The target is an Actinomycetospora protein of the polyketide cyclase / dehydrase and lipid transport family: MARNLTSWAVTADDVPPATAAFIRRQGTTRGLDRDPLAEVTHGLRVDEETMARRPVGPRSERHTTEMLLTPELLIISYRQGVDDTALHVDPNARVSFHRLDQLEVAKPTVGLAKRAPGALPTPPQSVVSVTSTPLGGAQRTTRHVAAGIGPEVTRFREALDAAVERCRPPSL

The starting design is an 81-residue helical minibinder: MSSPEIDKLVQKQVKKTMKNPEARKKLLKLLDDEKELEDFIEEIAIEVIEELGITDPFERYFFRQNFVFNIFQELDELENQ

The two are predicted to dock like this:
Amino acid sequence: MARNLTSWAVTADDVPPATAAFIRRQGTTRGLDRDPLAEVTHGLRVDEETMARRPVGPRSERHTTEMLLTPELLIISYRQGVDDTALHVDPNARVSFHRLDQLEVAKPTVGLAKRAPGALPTPPQSVVSVTSTPLGGAQRTTRHVAAGIGPEVTRFREALDAAVERCRPPSL
Amino acid sequence: MSSPEIDKLVQKQVKKTMKNPEARKKLLKLLDDEKELEDFIEEIAIEVIEELGITDPFERYFFRQNFVFNIFQELDELENQ
Repeated sequence: MARNLTSWAVTADDVPPATAAFIRRQGTTRGLDRDPLAEVTHGLRVDEETMARRPVGPRSERHTTEMLLTPELLIISYRQGVDDTALHVDPNARVSFHRLDQLEVAKPTVGLAKRAPGALPTPPQSVVSVTSTPLGGAQRTTRHVAAGIGPEVTRFREALDAAVERCRPPSL
Repeated sequence: MSSPEIDKLVQKQVKKTMKNPEARKKLLKLLDDEKELEDFIEEIAIEVIEELGITDPFERYFFRQNFVFNIFQELDELENQ
């Protein structure tokens, strides 16, 4: 077993205080003039534990990723570990802010949906993949978040797709 | 390393993996079992991360997620040629 994923729905209030403070500070640094957490409509938290299987002994890595959706933004927050009680966010924490009006969400089934039965597995349905130029960034990048499979993940993906569609610029 | 630099490194390693006959054969053998396929790709990703000496936790996480996704895309493209 290479990894364990646990995912569940969260609200803005479920974001640990140190992480919430970090997100707000980073939002201000990137030019947001409002609290980015005040308008969260959907959130998904993913805790991951990964085991190295090398002869030099197993090493456990633990990560927490939170995807927080607002009417205008997708916020992706990463931190090492799963400790929610820390007073300060860990030094490895990262957050990115993605405008929904320029966000592309990968569809896992496009190629494989053409082939039944014996079709190849779809690209991992457990992965949320988005492409944009994040706030404060200079280049389009793709971010992949291993979210797992389950009804809460499905609900989050549907909400994300709908929000992106609502923000899509009109075709001219 | 920046995200674009990690992406470049991921692409290089994905190509290398897809050219490896033993890895390629096992990937193709596992196409019917998405869980086993994903687990095998994760094992490769971890080995590659260790070989490259990537130590930063976020960079290891980002590389691994990017690598897994791109191997799946390569396999999908092979079957839709």

Binder helix 4 lies across target strands carrying E48, H63, Y78, R94, R143 and H144, and reaches a proline-rich stretch around P123. Helix 3 faces target R3, R53 and R54. All structures and outcomes here are model predictions, so experiments might show different effects on binding. Each candidate is built on the best design so far, the template, and changes always name binder residues.

We begin with F58->L and F69->T. F58 sits against target Y78, R94 and R143, and F69 against H144. The candidate underperforms badly in silico, with no reliable docked arrangement. Losing both rings may remove too much packing surface, though their shares cannot be separated.

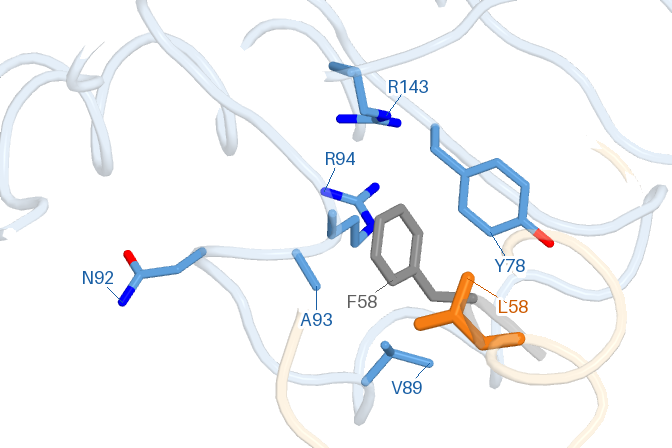
F58->L near target Y78, R94 and R143, with the old side chain gray, the new one orange and target residues blue. Each close-up shows one of several predicted models, with close polar atoms joined by dashes; the text counts only contacts that most of the models share.

E42->Q neutralizes a helix 3 glutamate that packs and pairs with target R3. This outperforms the template in silico and is carried forward. The glutamine still leans on R3, and since binder E38 also pairs with that arginine, a second acid may be unnecessary.

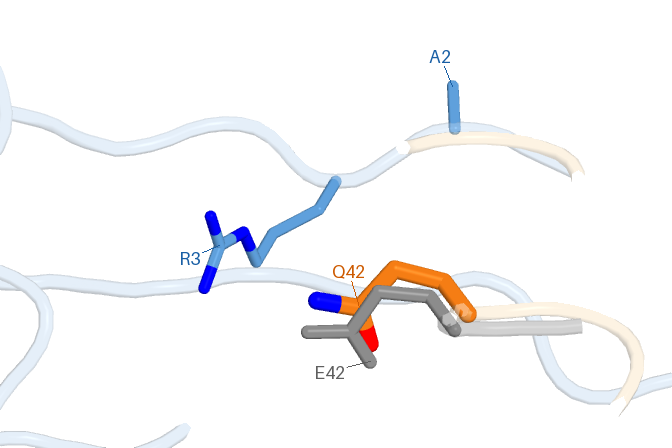
E42->Q beside target A2 and R3.

Next come E34->D, R64->M, Q65->R and L75->R. E34 grazes target P121, R64 pairs with E48, Q65 rests on H144, and L75 has no stable partner. The combination underperforms in silico. The binder shifts: D34 pairs with target R115 and R65 takes over E48, but M64 loses contact and R75 crowds R115 with like charge. That repulsion and a lost backbone hydrogen bond to target Y78 may outweigh the gains.

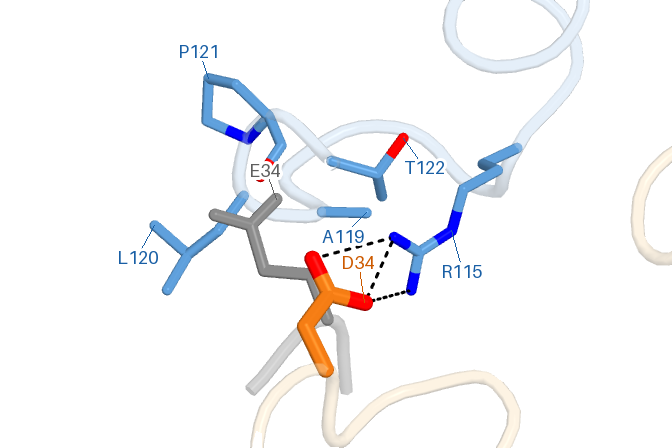
E34->D near target R115, P121 and T122.

F58->I and F62->L replace the ring against target Y78, R94 and R143 and its neighbor, also on R143. In silico, the pair underperforms. Both new side chains touch Y78, neither reaches R143, and binder P57 loses its backbone bond to Y78. Branched aliphatics perhaps cover an arginine less well than a flat ring does.

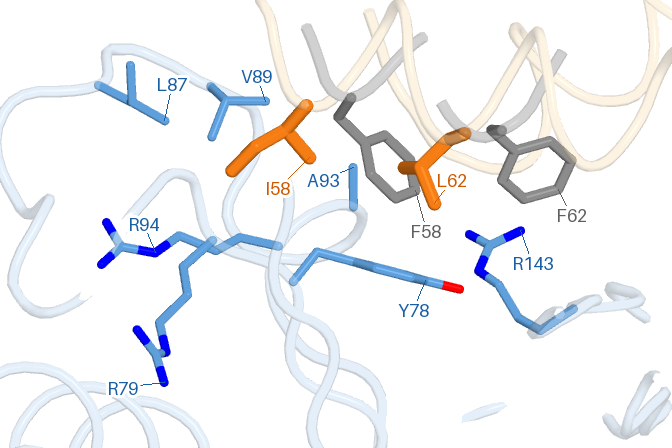
F58->I and F62->L among target Y78, R94 and R143.

E50->D shortens an acid paired with target R54 and R59. The result is level with the template in silico, and the change is not kept. Aspartate only brushes R54, suggesting that these salt bridges contribute little.

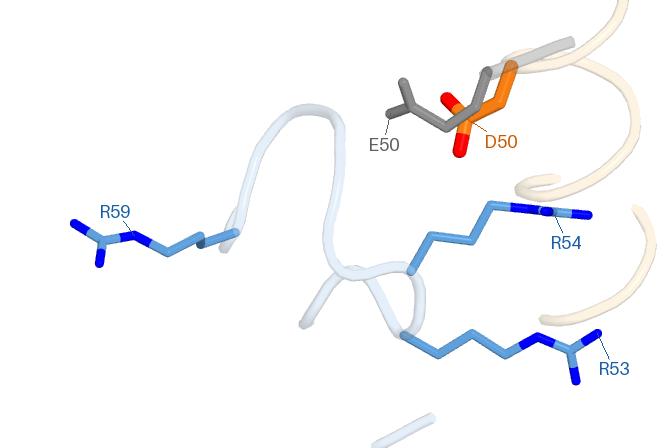
E50->D near target R54 and R59.

E38->I removes the acid paired with target R3, while F69->L alters the contact with H144. This candidate underperforms in silico. I38 scarcely meets R3, and although L69 keeps H144, binder F72 slips off target P124. New salt bridges to target R53 and R54 apparently fail to compensate.

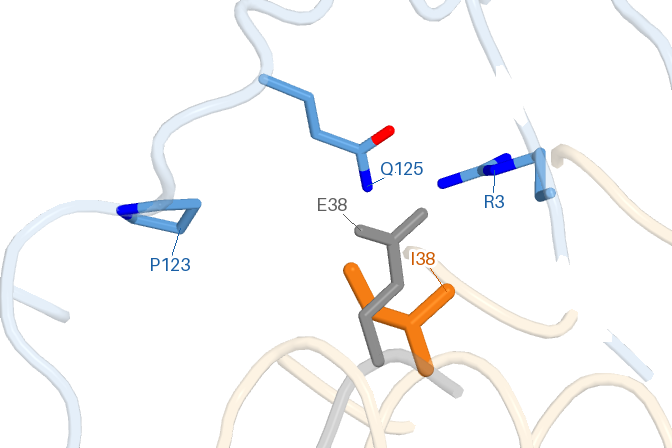
E38->I near target R3 and Q125.

Now E47->D, P57->Y, Y61->N and F69->L are combined. E47 has no lasting contact, P57 bonds through its backbone to target Y78, Y61 packs on H63 and Y78 and hydrogen-bonds to T65, and F69 covers H144. The set underperforms by a wide margin in silico, and its placement is uncertain. Removing the rings at 61 and 69 is a plausible cause.

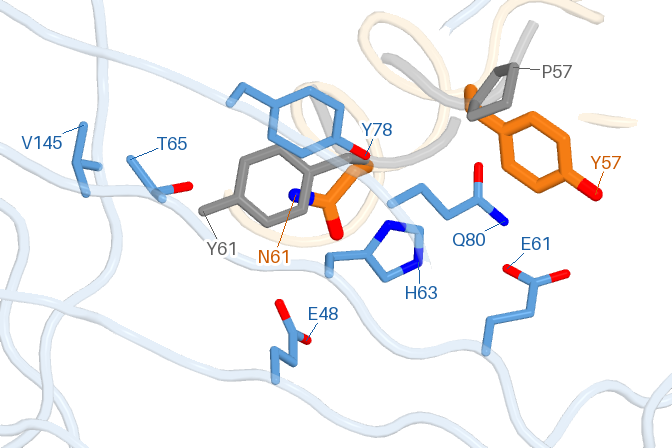
Y61->N and P57->Y around target H63, T65, Y78 and Q80.

R60->Q comes with Q73->Y. R60 pairs with target E61 while lying near the like-charged R54 and R59, and Q73 has no regular partner. Together they underperform in silico. Q60 hardly reaches E61 and Y73 finds nothing, so the salt bridge may be worth the nearby repulsion.

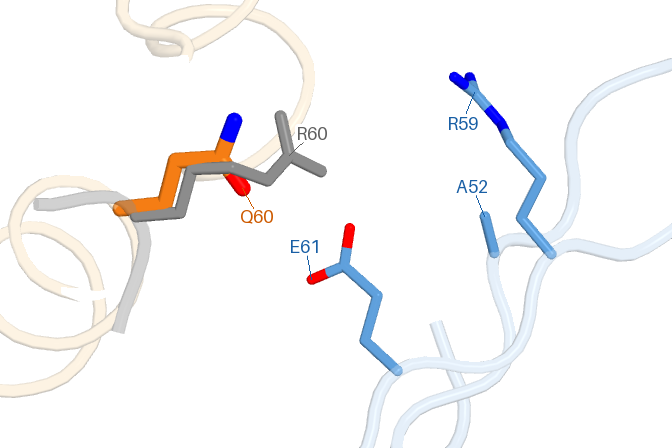
R60->Q near target R59 and E61.

I46->V, R64->N, Q65->M and F72->E alter the contacts with, respectively, target M1 and A52, E48, H144, and P123 and P124. In silico this underperforms severely, yielding no dependable pose. Placing an acid against prolines while removing the partner of E48 could explain it.

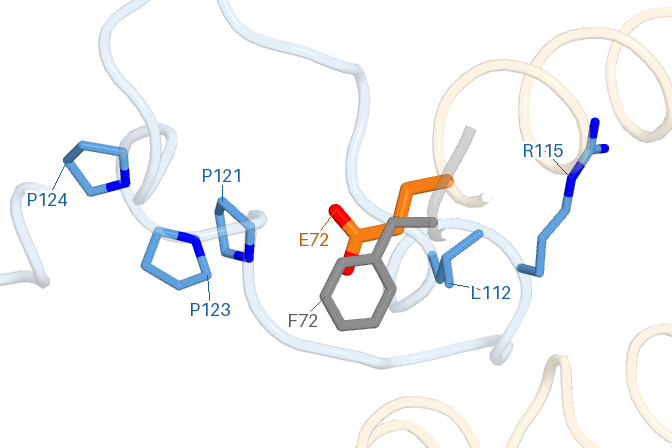
F72->E near target L112, P123 and P124.

Another candidate carries P4->S, L31->E, F58->D and L75->D. P4 lies on target Q139 and T141, L31 skims L120, F58 occupies its Y78 site, and L75 is free. It underperforms in silico. The binder docks differently, with D58 over by target P123 and I149 and the other new residues making little or no contact. A small carboxylate probably cannot replace the ring's packing, even among arginines.

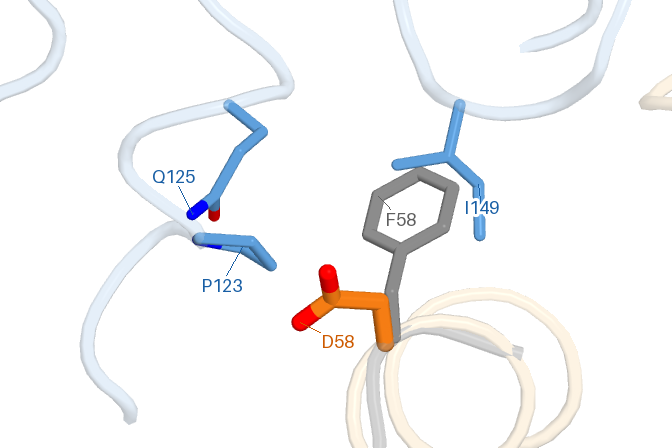
F58->D near target P123 and I149, with the old binder laid onto the new pose.

F62->Q and Q65->V change neighbors that rest on target R143 and H144, respectively. The pair outperforms the template in silico and replaces it. Q62 keeps R143 and hydrogen-bonds to the H144 backbone, V65 nestles against target V127, H144 and A146, and binder Y61 gains a bond to the A146 backbone. The likely logic is an amide for exposed strand backbone and a compact hydrophobe for the nonpolar patch beside it.

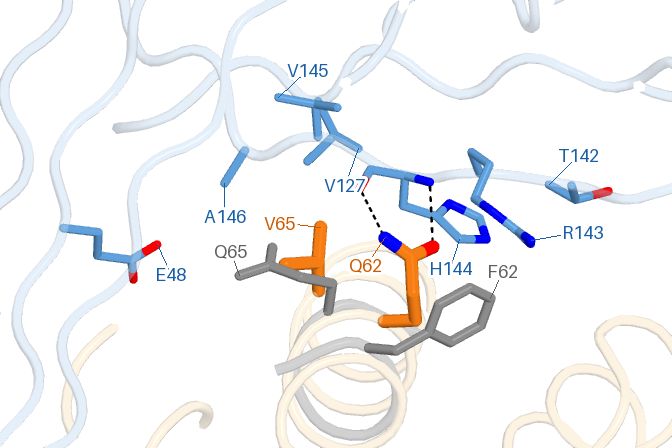
Q65->V and F62->Q along target V127, R143, H144 and A146.

Then come S3->M, P57->G, N66->S and E79->L. S3 contacts target T141 and the T142 backbone, P57 touches Y78, Q80 and N92, N66 bonds to H144, and E79 pairs with R115. This set outperforms in silico, and all of it is kept. M3 spreads over target T141 and R143, G57 retains the Y78 backbone bond, S66 stays on H144, and L79 meets L112. The added nonpolar packing may be what helps.

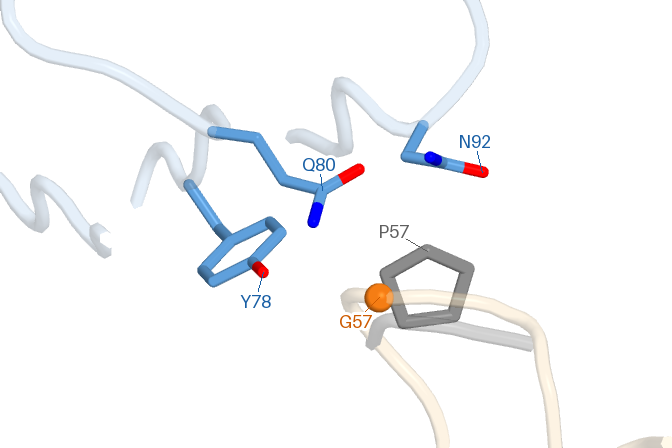
P57->G near target Y78, Q80 and N92.

A23->I changes a helix 2 residue with no steady target contact, and E34->L one that lightly touches target G111, P124 and Q125. The candidate underperforms heavily in silico. L34 packs against P124 and I23 remains unengaged, yet binder M3 and P4 lose contacts with target Q139, T141 and R143. The local contacts do not explain that distant loss.

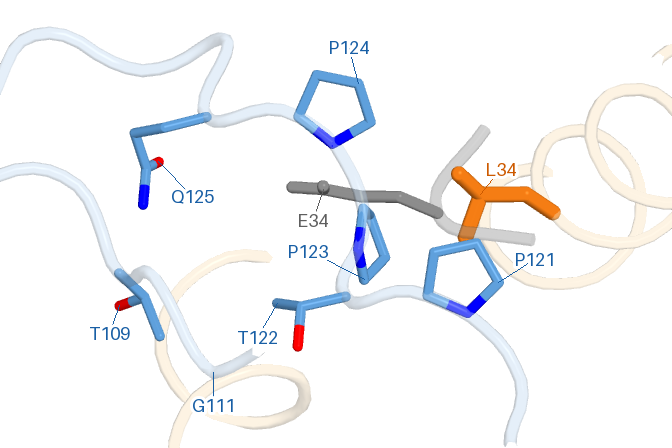
E34->L near target G111, P124 and Q125.

F58->M, R64->K, F72->Y and N80->G follow. F58 holds its usual site, R64 pairs with target E48 near R3, F72 covers L112 and P124, and N80 grazes R115 and A119. These underperform in silico. M58 and K64 keep the main partners, but Y72 moves to target P123, G80 makes no contact, and the shifted binder loses hydrogen bonds to R3 and S126. Similar side chains, it seems, need not preserve the fit.

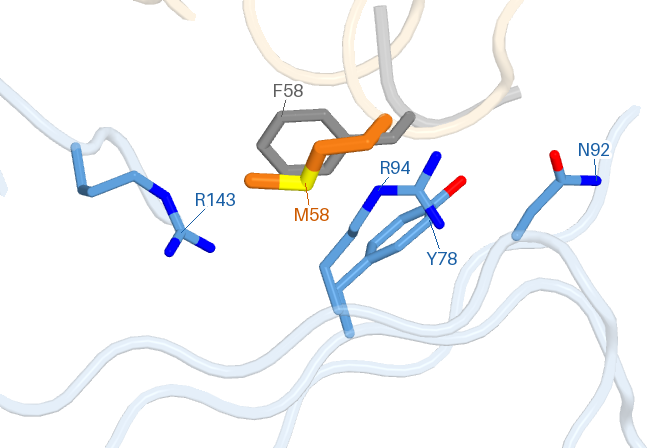
F58->M among target Y78, R94 and R143.

M3->E, D7->H, G57->Y and L79->M affect the packing on target T141 and R143, a faint touch on T142, the Y78 backbone bond, and the packing on L112, respectively. In silico, the template again comes out ahead. E3 pairs with target R143, and Y57 keeps the bond while adding E61, Q80 and N92, but H7 and M79 lose contact. Weaker packing at the binder's ends may cancel the additions.

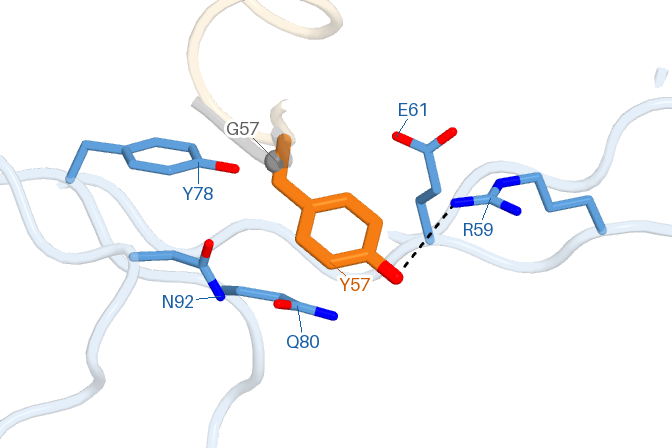
G57->Y near target E61, Y78, Q80 and N92.

D7->N, E43->D, F69->Y and Q73->V arrive together. D7 just reaches target T142, E43 engages M1 and R53, F69 lies on P123, S129 and H144, and Q73 skims T122 and P123. The candidate outperforms in silico and becomes the template. With a shift in pose, N7 bonds to the target's T142 backbone, D43 and binder E47 pair with R54, and Y69 spans P124, V127, S129 and H144, while V73 is free. The backbone bond and broader ring contact plausibly help, though neither is tested alone.

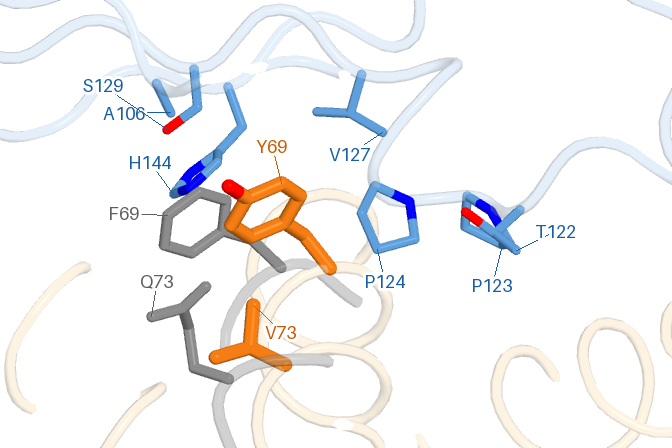
F69->Y and Q73->V near target P123, P124, V127, S129 and H144.

That candidate is the best overall, far outperforming the start in silico, with a confidently predicted interface: MSMPEINKLVQKQVKKTMKNPEARKKLLKLLDDEKELEDFIQDIAIEVIEELGITDGFERYQFRVSFVYNIFVELDELLNQ

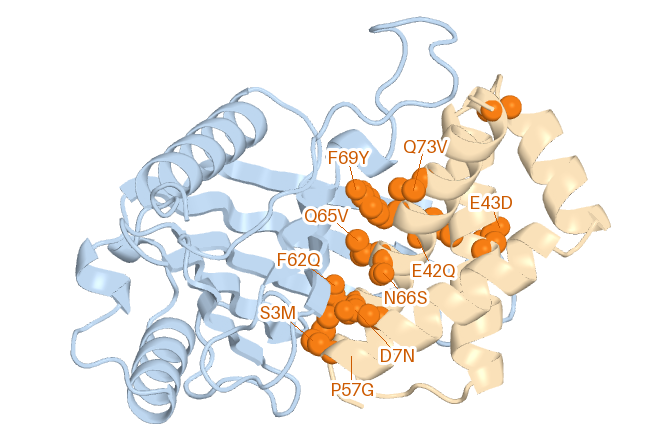
The final complex, with the target pale blue, the binder pale orange and side chains that differ from the start as orange spheres.

The predictions favor an interface carried by helix 4 aromatics: F58 on target Y78, R94 and R143, Y61 on H63 and Y78, Y69 on V127 and H144, and F72 on L112, P123 and P124. Between them, they favor a compact hydrophobe at binder position 65 and an amide at 62 to bond with strand backbone. Helix 1 extends that contact through M3, P4 and N7 along target Q139 to R143.

The favored charges are binder R60 and R64 opposite target E61 and E48, and acids at 38 and 43 opposite R3 and R54, with neutral glutamine at 42. The models argue against non-aromatic residues at 58, 61 and 69, an acid against the target's prolines, and a positive charge beside its R115. Most of these preferences rest on grouped changes, and only the gain from E42->Q is isolated.